Biochemist: The target is a putative pre-16S rRNA nuclease from Chloroflexus aurantiacus: MNDQIILALDVGERRIGVAISDADARIAAPLTTINAHPPERAIAQIVRLVQERGVSRVVVGLPLTMRGERGPQAEVVQRFADTLSSALSCPVEMFDERLTSVAAEQMLRNLGLKPAKIKAQIDQVAASIILQDYLDARRSNPNRSHELPHSSD

The starting minibinder is: SELKNAIIALKYLRRIARYLLEAEAEARRGNIERAEELMDRALELFDAMAEELAREGMKEDERATRELLSRVYAQRASHYREFRRLVAEVRRR

Here is the predicted structure of the unmutated complex.
């Protein structure tokens, strides 16, 4: 009923994982994977997805280093998100997952589950995991904003 | 399977990690009521994770599933214990 469809992007060096929420913004599911290069083509594909699916907000995951620092990949992702924001009429929001990603991996190891064996399969669902984490965080702290400056008059 | 368990666990653990980090931050700021709310949400997610792991794993390999669940509950208890120590420390100040 309410159109609160949220798209999430996991921007990698070669590929961008795409996930989408239901209309109530409660449940995230994987949608597709697109080629990251050239970035102009990737942006055009995302813009079409946003239009076709009636997406109200795009969330871009900010990649983490082991120390929780912004590395070269985080700068590349930030620039991609800035360009995407300029091309869209809906908000684009960065989602900082640095500390939660490290903590979650340590907790996974403490359960005795071997992350190295699952990495390829994790990549298949990574965007949906990011989106679900975002949806949960949004429910717990509704007053925050991480939106990028939007191109407007 | 081990892969299925890892995917299920990772799904919950990222959410749990966020609530744990936020609860710690709020407790250090002195916002104890808010910190306790965030911790409760983390504990609920631990419980939800345990339920899904049990549902998906008990028929397949009961012994391995019980061992995994034991580790889930041990982590849950450890995080709650550390949180209570932090709250007690903040209240002494």

Structural biologist: All the structures and binding outcomes here are predicted by a model, not measured.

Biochemist: The first mutant has valine in place of Ile7, which has no steady target contact, and leucine in place of Ala17, which rests on target Thr100. Which way, if any, would binding move?

Structural biologist: It is predicted to stay put, so the starting design remains the current lead. Val7 reaches target Val125 and Leu17 meets Leu99 and Met107, but binder Leu13 and Arg14 lose some packing, perhaps cancelling the gain.

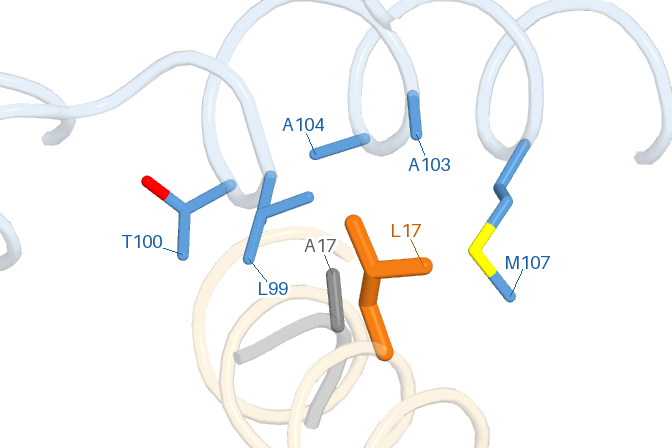
Leucine (orange) in place of Ala17 (gray), with target Leu99, Thr100 and Met107 in blue. In every panel, a dashed line is a polar contact in that particular model; the text goes by what most predictions agree on, which may be fewer bonds.

Biochemist: Take glutamate in place of Leu3, which touches target Ile118 and Gln121, and tyrosine in place of Leu21, which touches Leu99. Does that weaken or strengthen the association?

Structural biologist: Neither, in the model, so neither is kept. Glu3 holds only target Ile118, Tyr21 stays on Leu99, and binder Leu10 leaves Ile129.

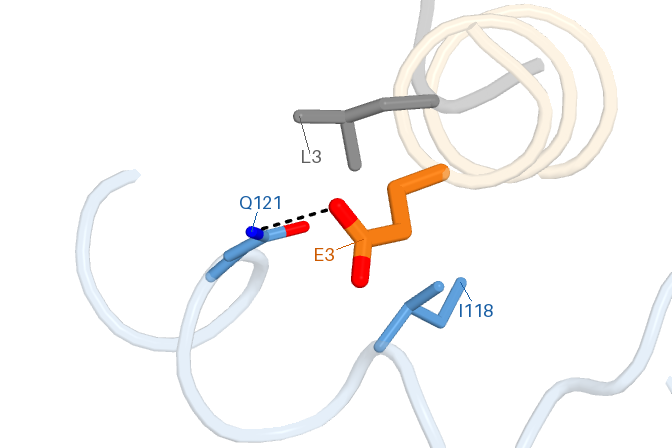
Glutamate in place of Leu3, with target Ile118 and Gln121.

Biochemist: Now put methionine in place of both Lys11, which has no steady partner, and Gln75, which touches target Leu111 and hydrogen-bonds to the Met107 backbone. If built, would this beat the current lead?

Structural biologist: Yes, by prediction, and it becomes the lead. Met11 meets target Ile129, which binder Leu10 releases, and Met75 lies against Met107, Asn110 and Leu111. Binder Phe46 also reaches Met107, and Glu22 hydrogen-bonds to target Ser140. Flexible nonpolar chains may suit these greasy patches, though neither substitution can be credited alone.

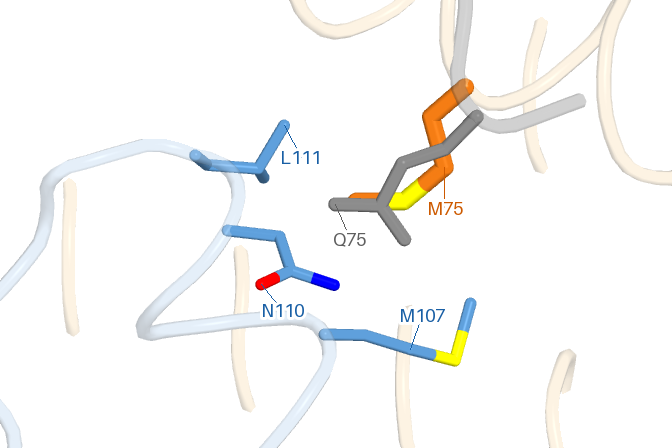
Methionine in place of Gln75, with target Met107, Asn110 and Leu111.

Biochemist: Does binding get worse or better with tyrosine in place of Leu21, now against target Leu99 and Thr100, and leucine in place of Tyr80, which has no lasting contact?

Structural biologist: Most likely neither, the model says, and the lead stands. Tyr21 only grazes target Leu99, Leu80 finds no partner, and binder Phe46 leaves Met107.

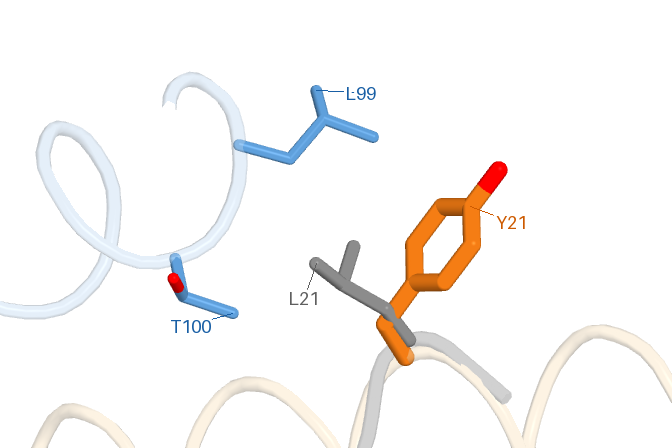
Tyrosine in place of Leu21, with target Leu99 and Thr100.

Biochemist: Binder Arg34 hydrogen-bonds to the target's Ser140 backbone, and Met75 covers Met107, Asn110 and Leu111. True or false: tryptophan in place of Arg34, with serine in place of Met75, would favor binding.

Structural biologist: False; predicted binding is about the same, so both are dropped. Trp34 leans on target Ser140 and Pro142, while Ser75 hardly reaches Met107 and Leu111. Packing gained at one site may offset packing lost at the other.

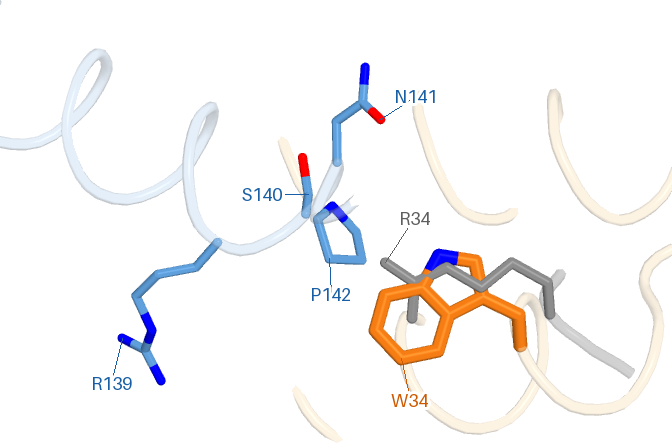
Tryptophan in place of Arg34, with target Ser140 and Pro142.

Biochemist: Consider lysine in place of Asn5, which skims target Leu113, and glutamate in place of Arg18, which lies against Thr100 and Ala137. In what direction would binding go?

Structural biologist: Downward, in the prediction, so the lead stays. Lys5 still skims Leu113, but Glu18 forms a salt bridge with target Arg98, the binder shifts, and contacts with Ser101, Ile118 and Ile122 are lost. A negative charge may be unwelcome near target Asp133 and Asp136.

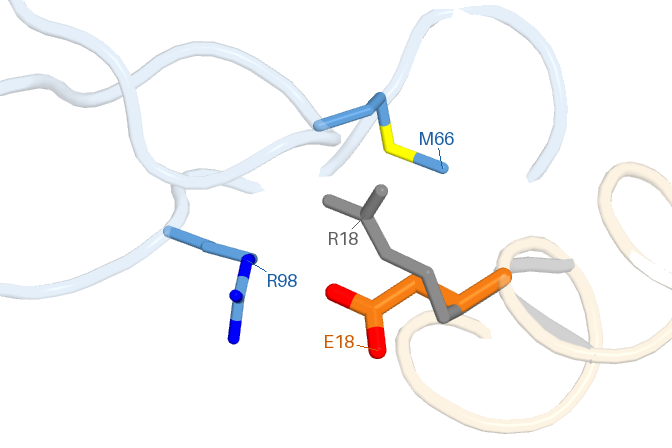
Glutamate in place of Arg18, with target Met66 and Arg98 and the old binder laid onto the new pose.

Biochemist: What about lysine in place of Leu3, on target Ile118 and Gln121, and leucine in place of Ile7, now on Gln121? Is the association weaker or stronger?

Structural biologist: Stronger, as modelled, and both carry forward. Lys3 keeps target Ile118 and Leu7 keeps Gln121. Binder Arg15 is no longer close to target Arg139, which may ease repulsion, but the contacts at the substituted positions don't explain the gain.

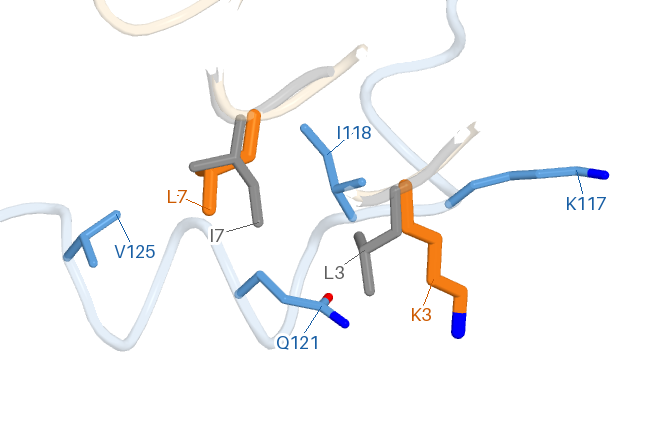
Lysine in place of Leu3 and leucine in place of Ile7, with target Ile118 and Gln121.

Biochemist: Binder Arg18 now pairs with target Asp133 and touches Thr100, Asp136 and Ala137, while Met75 still covers Met107, Asn110 and Leu111. Would glutamate in place of Arg18, with glutamine in place of Met75, beat the current lead?

Structural biologist: It is predicted to fall far short, and is set aside. The model cannot place this binder reliably, so there are no new contacts to read. Turning a salt bridge into a repulsion is a plausible cause.

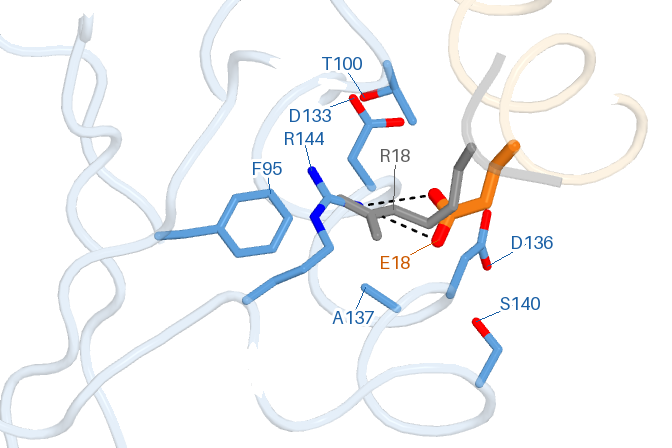
Glutamate in place of Arg18, with target Thr100, Asp133, Asp136 and Ala137.

Biochemist: The next mutant has arginine in place of Lys3, isoleucine in place of Ala17, lysine in place of Arg18 and aspartate in place of Glu22. Lys3 touches target Ile118, Ala17 brushes the helix around Ala103, Arg18 pairs with Asp133, and Glu22 has no steady partner. Worse or better?

Structural biologist: Worse, by prediction, so none is kept. Ile17 settles on target Thr100, Ala103 and Met107, and Asp22 pairs with Arg98, but Arg3 and Lys18 make only glancing contacts, and binder Leu21 leaves Leu99. The Asp133 bridge is gone, hinting that positive charge alone may not suffice at position 18.

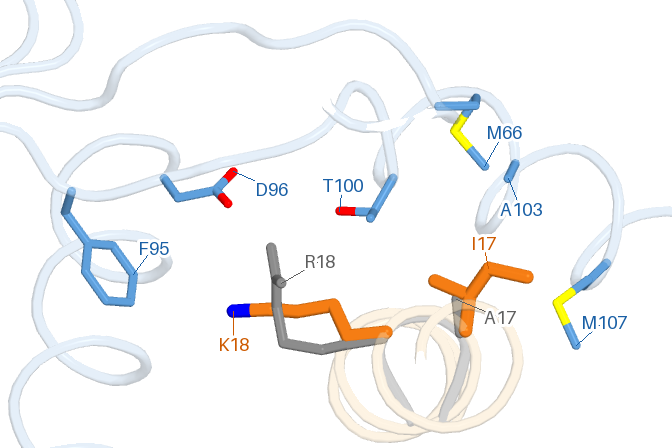
Lysine in place of Arg18 and isoleucine in place of Ala17, with target Phe95, Thr100, Ala103 and Met107 and the old binder laid onto the new pose.

Biochemist: Binder Leu13 sits among target Ala104, Met107 and Leu108, and Arg71 touches Leu111 and hydrogen-bonds to its backbone. True or false: phenylalanine in place of Leu13, with tyrosine in place of Arg71, would favor binding.

Structural biologist: False; it is expected to disfavor binding greatly, and the lead holds. No dependable arrangement of the complex emerges. A ring may be too bulky at position 13, though Tyr71 could share the blame.

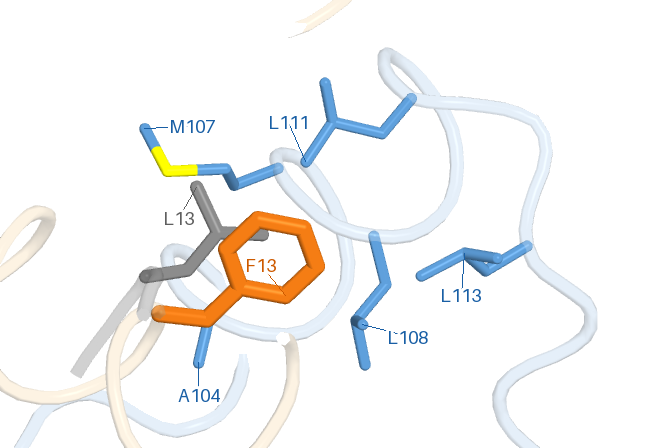
Phenylalanine in place of Leu13, with target Ala104, Met107 and Leu108.

Biochemist: Try threonine in place of Ala6, which touches target Ile118, and tyrosine in place of Leu10, which touches Ala104, Leu108 and Ile122. Which way would binding move?

Structural biologist: Upward, in the model, giving a new lead. Thr6 adds target Leu108 and Leu113, Tyr10 adds Ile118, and binder Arg14 moves its hydrogen bond from Ser101 to Thr100. Together the larger side chains probably fill this hydrophobic surface better.

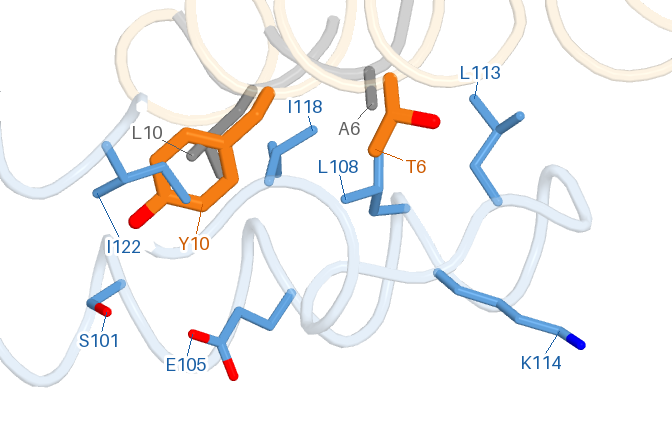
Tyrosine in place of Leu10 and threonine in place of Ala6, with target Leu108, Leu113, Ile118 and Ile122.

Biochemist: Then comes phenylalanine in place of Leu21, on target Leu99, and glutamate in place of Arg81, which has no stable contact. Does that weaken or strengthen the association?

Structural biologist: It is predicted to strengthen it, and both join the lead. Phe21 still rests on target Leu99, and Glu81 has no partner. The ring may cover Leu99 better, but the contacts offer no clear explanation.

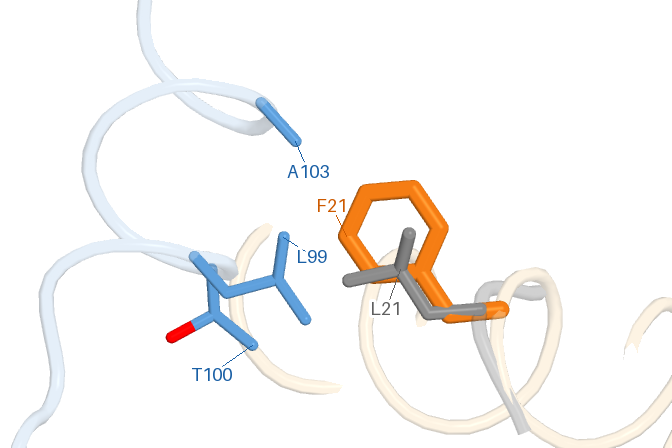
Phenylalanine in place of Leu21, with target Leu99, Thr100 and Ala103.

Biochemist: Suppose lysine goes in place of both Met11 and Arg71, leucine in place of His79 and alanine in place of Glu89. Met11 touches target Ile129, Arg71 holds Leu111 and its backbone, His79 grazes Met107, and Glu89 has no steady contact. Would that beat the current lead?

Structural biologist: Most likely, the model says, and all four carry forward. Lys11 brushes target Val125, Lys71 touches Leu111 without the hydrogen bond, Leu79 grazes Met107, and Ala89 stays uninvolved. Binder Tyr19 gains a hydrogen bond to target Arg139, which may help; the substituted residues' own contacts don't account for the result.

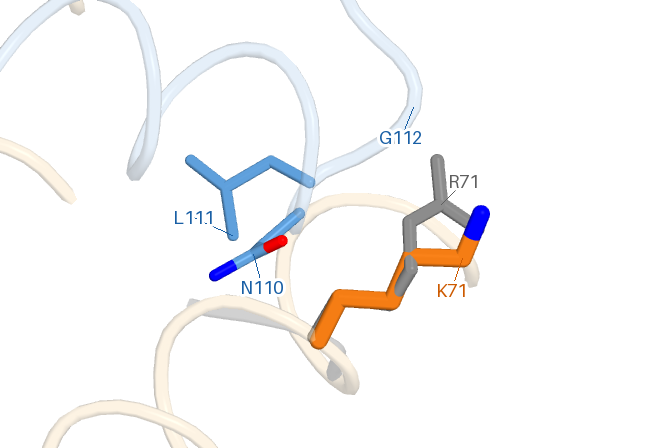
Lysine in place of Arg71, with target Asn110, Leu111 and Gly112.

Biochemist: Is binding worse or better with leucine in place of Glu2, which has no regular partner, and tryptophan in place of Leu13, among target Ala104, Met107 and Leu108?

Structural biologist: Far worse, as computed, so the lead is unchanged. Leu2 finds no partner, Trp13 keeps target Ala104 and Met107 but loses Leu108, and binder Tyr19 loses its bond to Arg139. As with phenylalanine, an aromatic side chain seems to fit position 13 poorly.

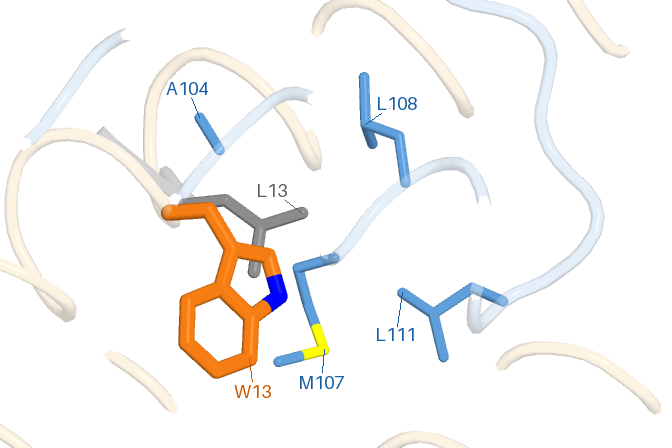
Tryptophan in place of Leu13, with target Ala104, Met107 and Leu108.

Biochemist: Take proline in place of Glu2, lysine in place of Arg15, phenylalanine in place of Arg29 and tyrosine in place of Arg34. Glu2 has no partner, Arg15 touches target Gln132 and pairs with Asp136, Arg29 skims Asn141, and Arg34 hydrogen-bonds to the Arg139 backbone. True or false: this would favor binding.

Structural biologist: False; predicted binding is much worse, and none is kept. Pro2 and Lys15 merely brush target Leu113 and Asp133, respectively, while Phe29 and Tyr34 make no lasting contact. The Asp136 bridge disappears, as does binder Arg18's bridge to Asp133, so the likely cost is the hold on this acidic patch.

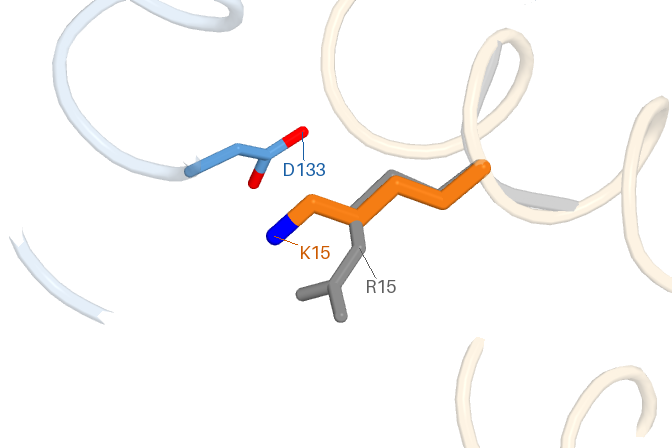
Lysine in place of Arg15, with target Asp133 and the old binder laid onto the new pose.

Biochemist: Consider phenylalanine in place of Thr6, proline in place of Arg18, alanine in place of Glu26 and leucine in place of Phe83. Thr6 touches target Leu108, Leu113 and Ile118, Arg18 pairs with Asp133, Glu26 grazes Ser140, and Phe83 has no steady contact. Where would binding go?

Structural biologist: Sharply downward, by prediction, so the lead stays. Phe6 touches more of the target, but Pro18 keeps only Thr100, and Ala26 and Leu83 have no partners. Binder Arg14 also loses its bridge to Asp133. Proline removes a charge and may distort the main binding helix.

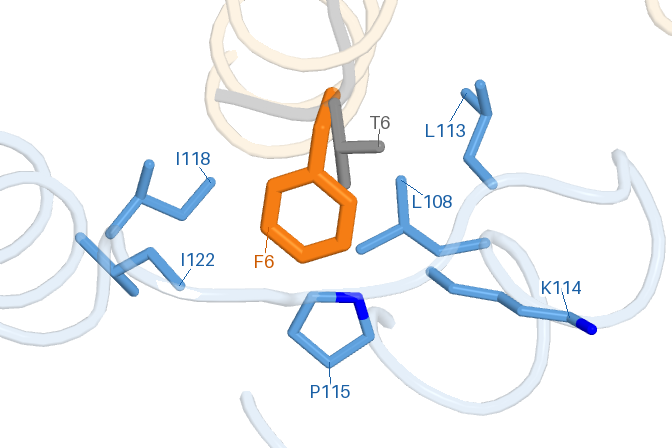
Phenylalanine in place of Thr6, with target Leu108, Leu113, Pro115 and Ile118.

Biochemist: Which design is best overall?

Structural biologist: The current lead, which has a confidently modelled interface and is predicted to bind far better than the start: SEKKNTLIAYKYLRRIARYLFEAEAEARRGNIERAEELMDRALELFDAMAEELAREGMKEDERATRELLSKVYAMRASLYEEFRRLVAAVRRR

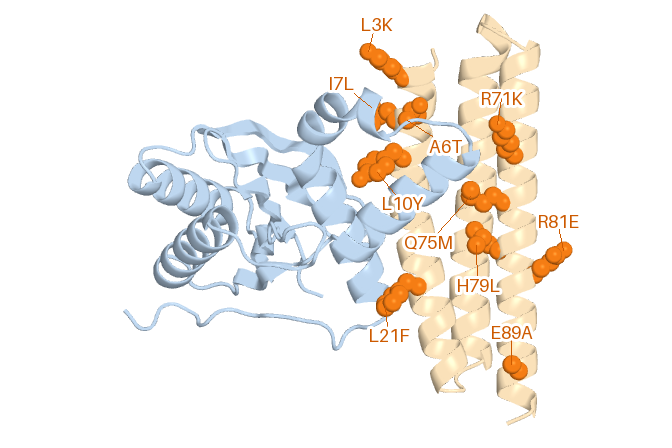
The final complex, with the target pale blue, the binder pale orange and side chains that differ from the start as orange spheres.

Biochemist: So what does this target want from a binder?

Structural biologist: The predictions favor a first helix that combines fitted packing with arginines, though the substitutions came in groups, so individual roles are inferred. Binder Thr6, Leu7, Tyr10 and Leu13 cover the hydrophobic surface around target Leu108, Ile118 and Ile122, and Phe21 covers Leu99. Binder Arg14, Arg15 and Arg18 form salt bridges with the target's acidic Glu97, Asp133 and Asp136, while Tyr19 adds hydrogen bonds. From the third helix, Lys71, Val72 and Met75 offer nonpolar surface to target Leu111.

The predictions disfavor aromatic rings at position 13 and the loss of Arg15 or Arg18, even to lysine. Glutamate and proline at position 18 look especially risky, and enlarging Ala17 shows no benefit. They favor fuller packing at positions 6 and 10, provided the salt bridges survive.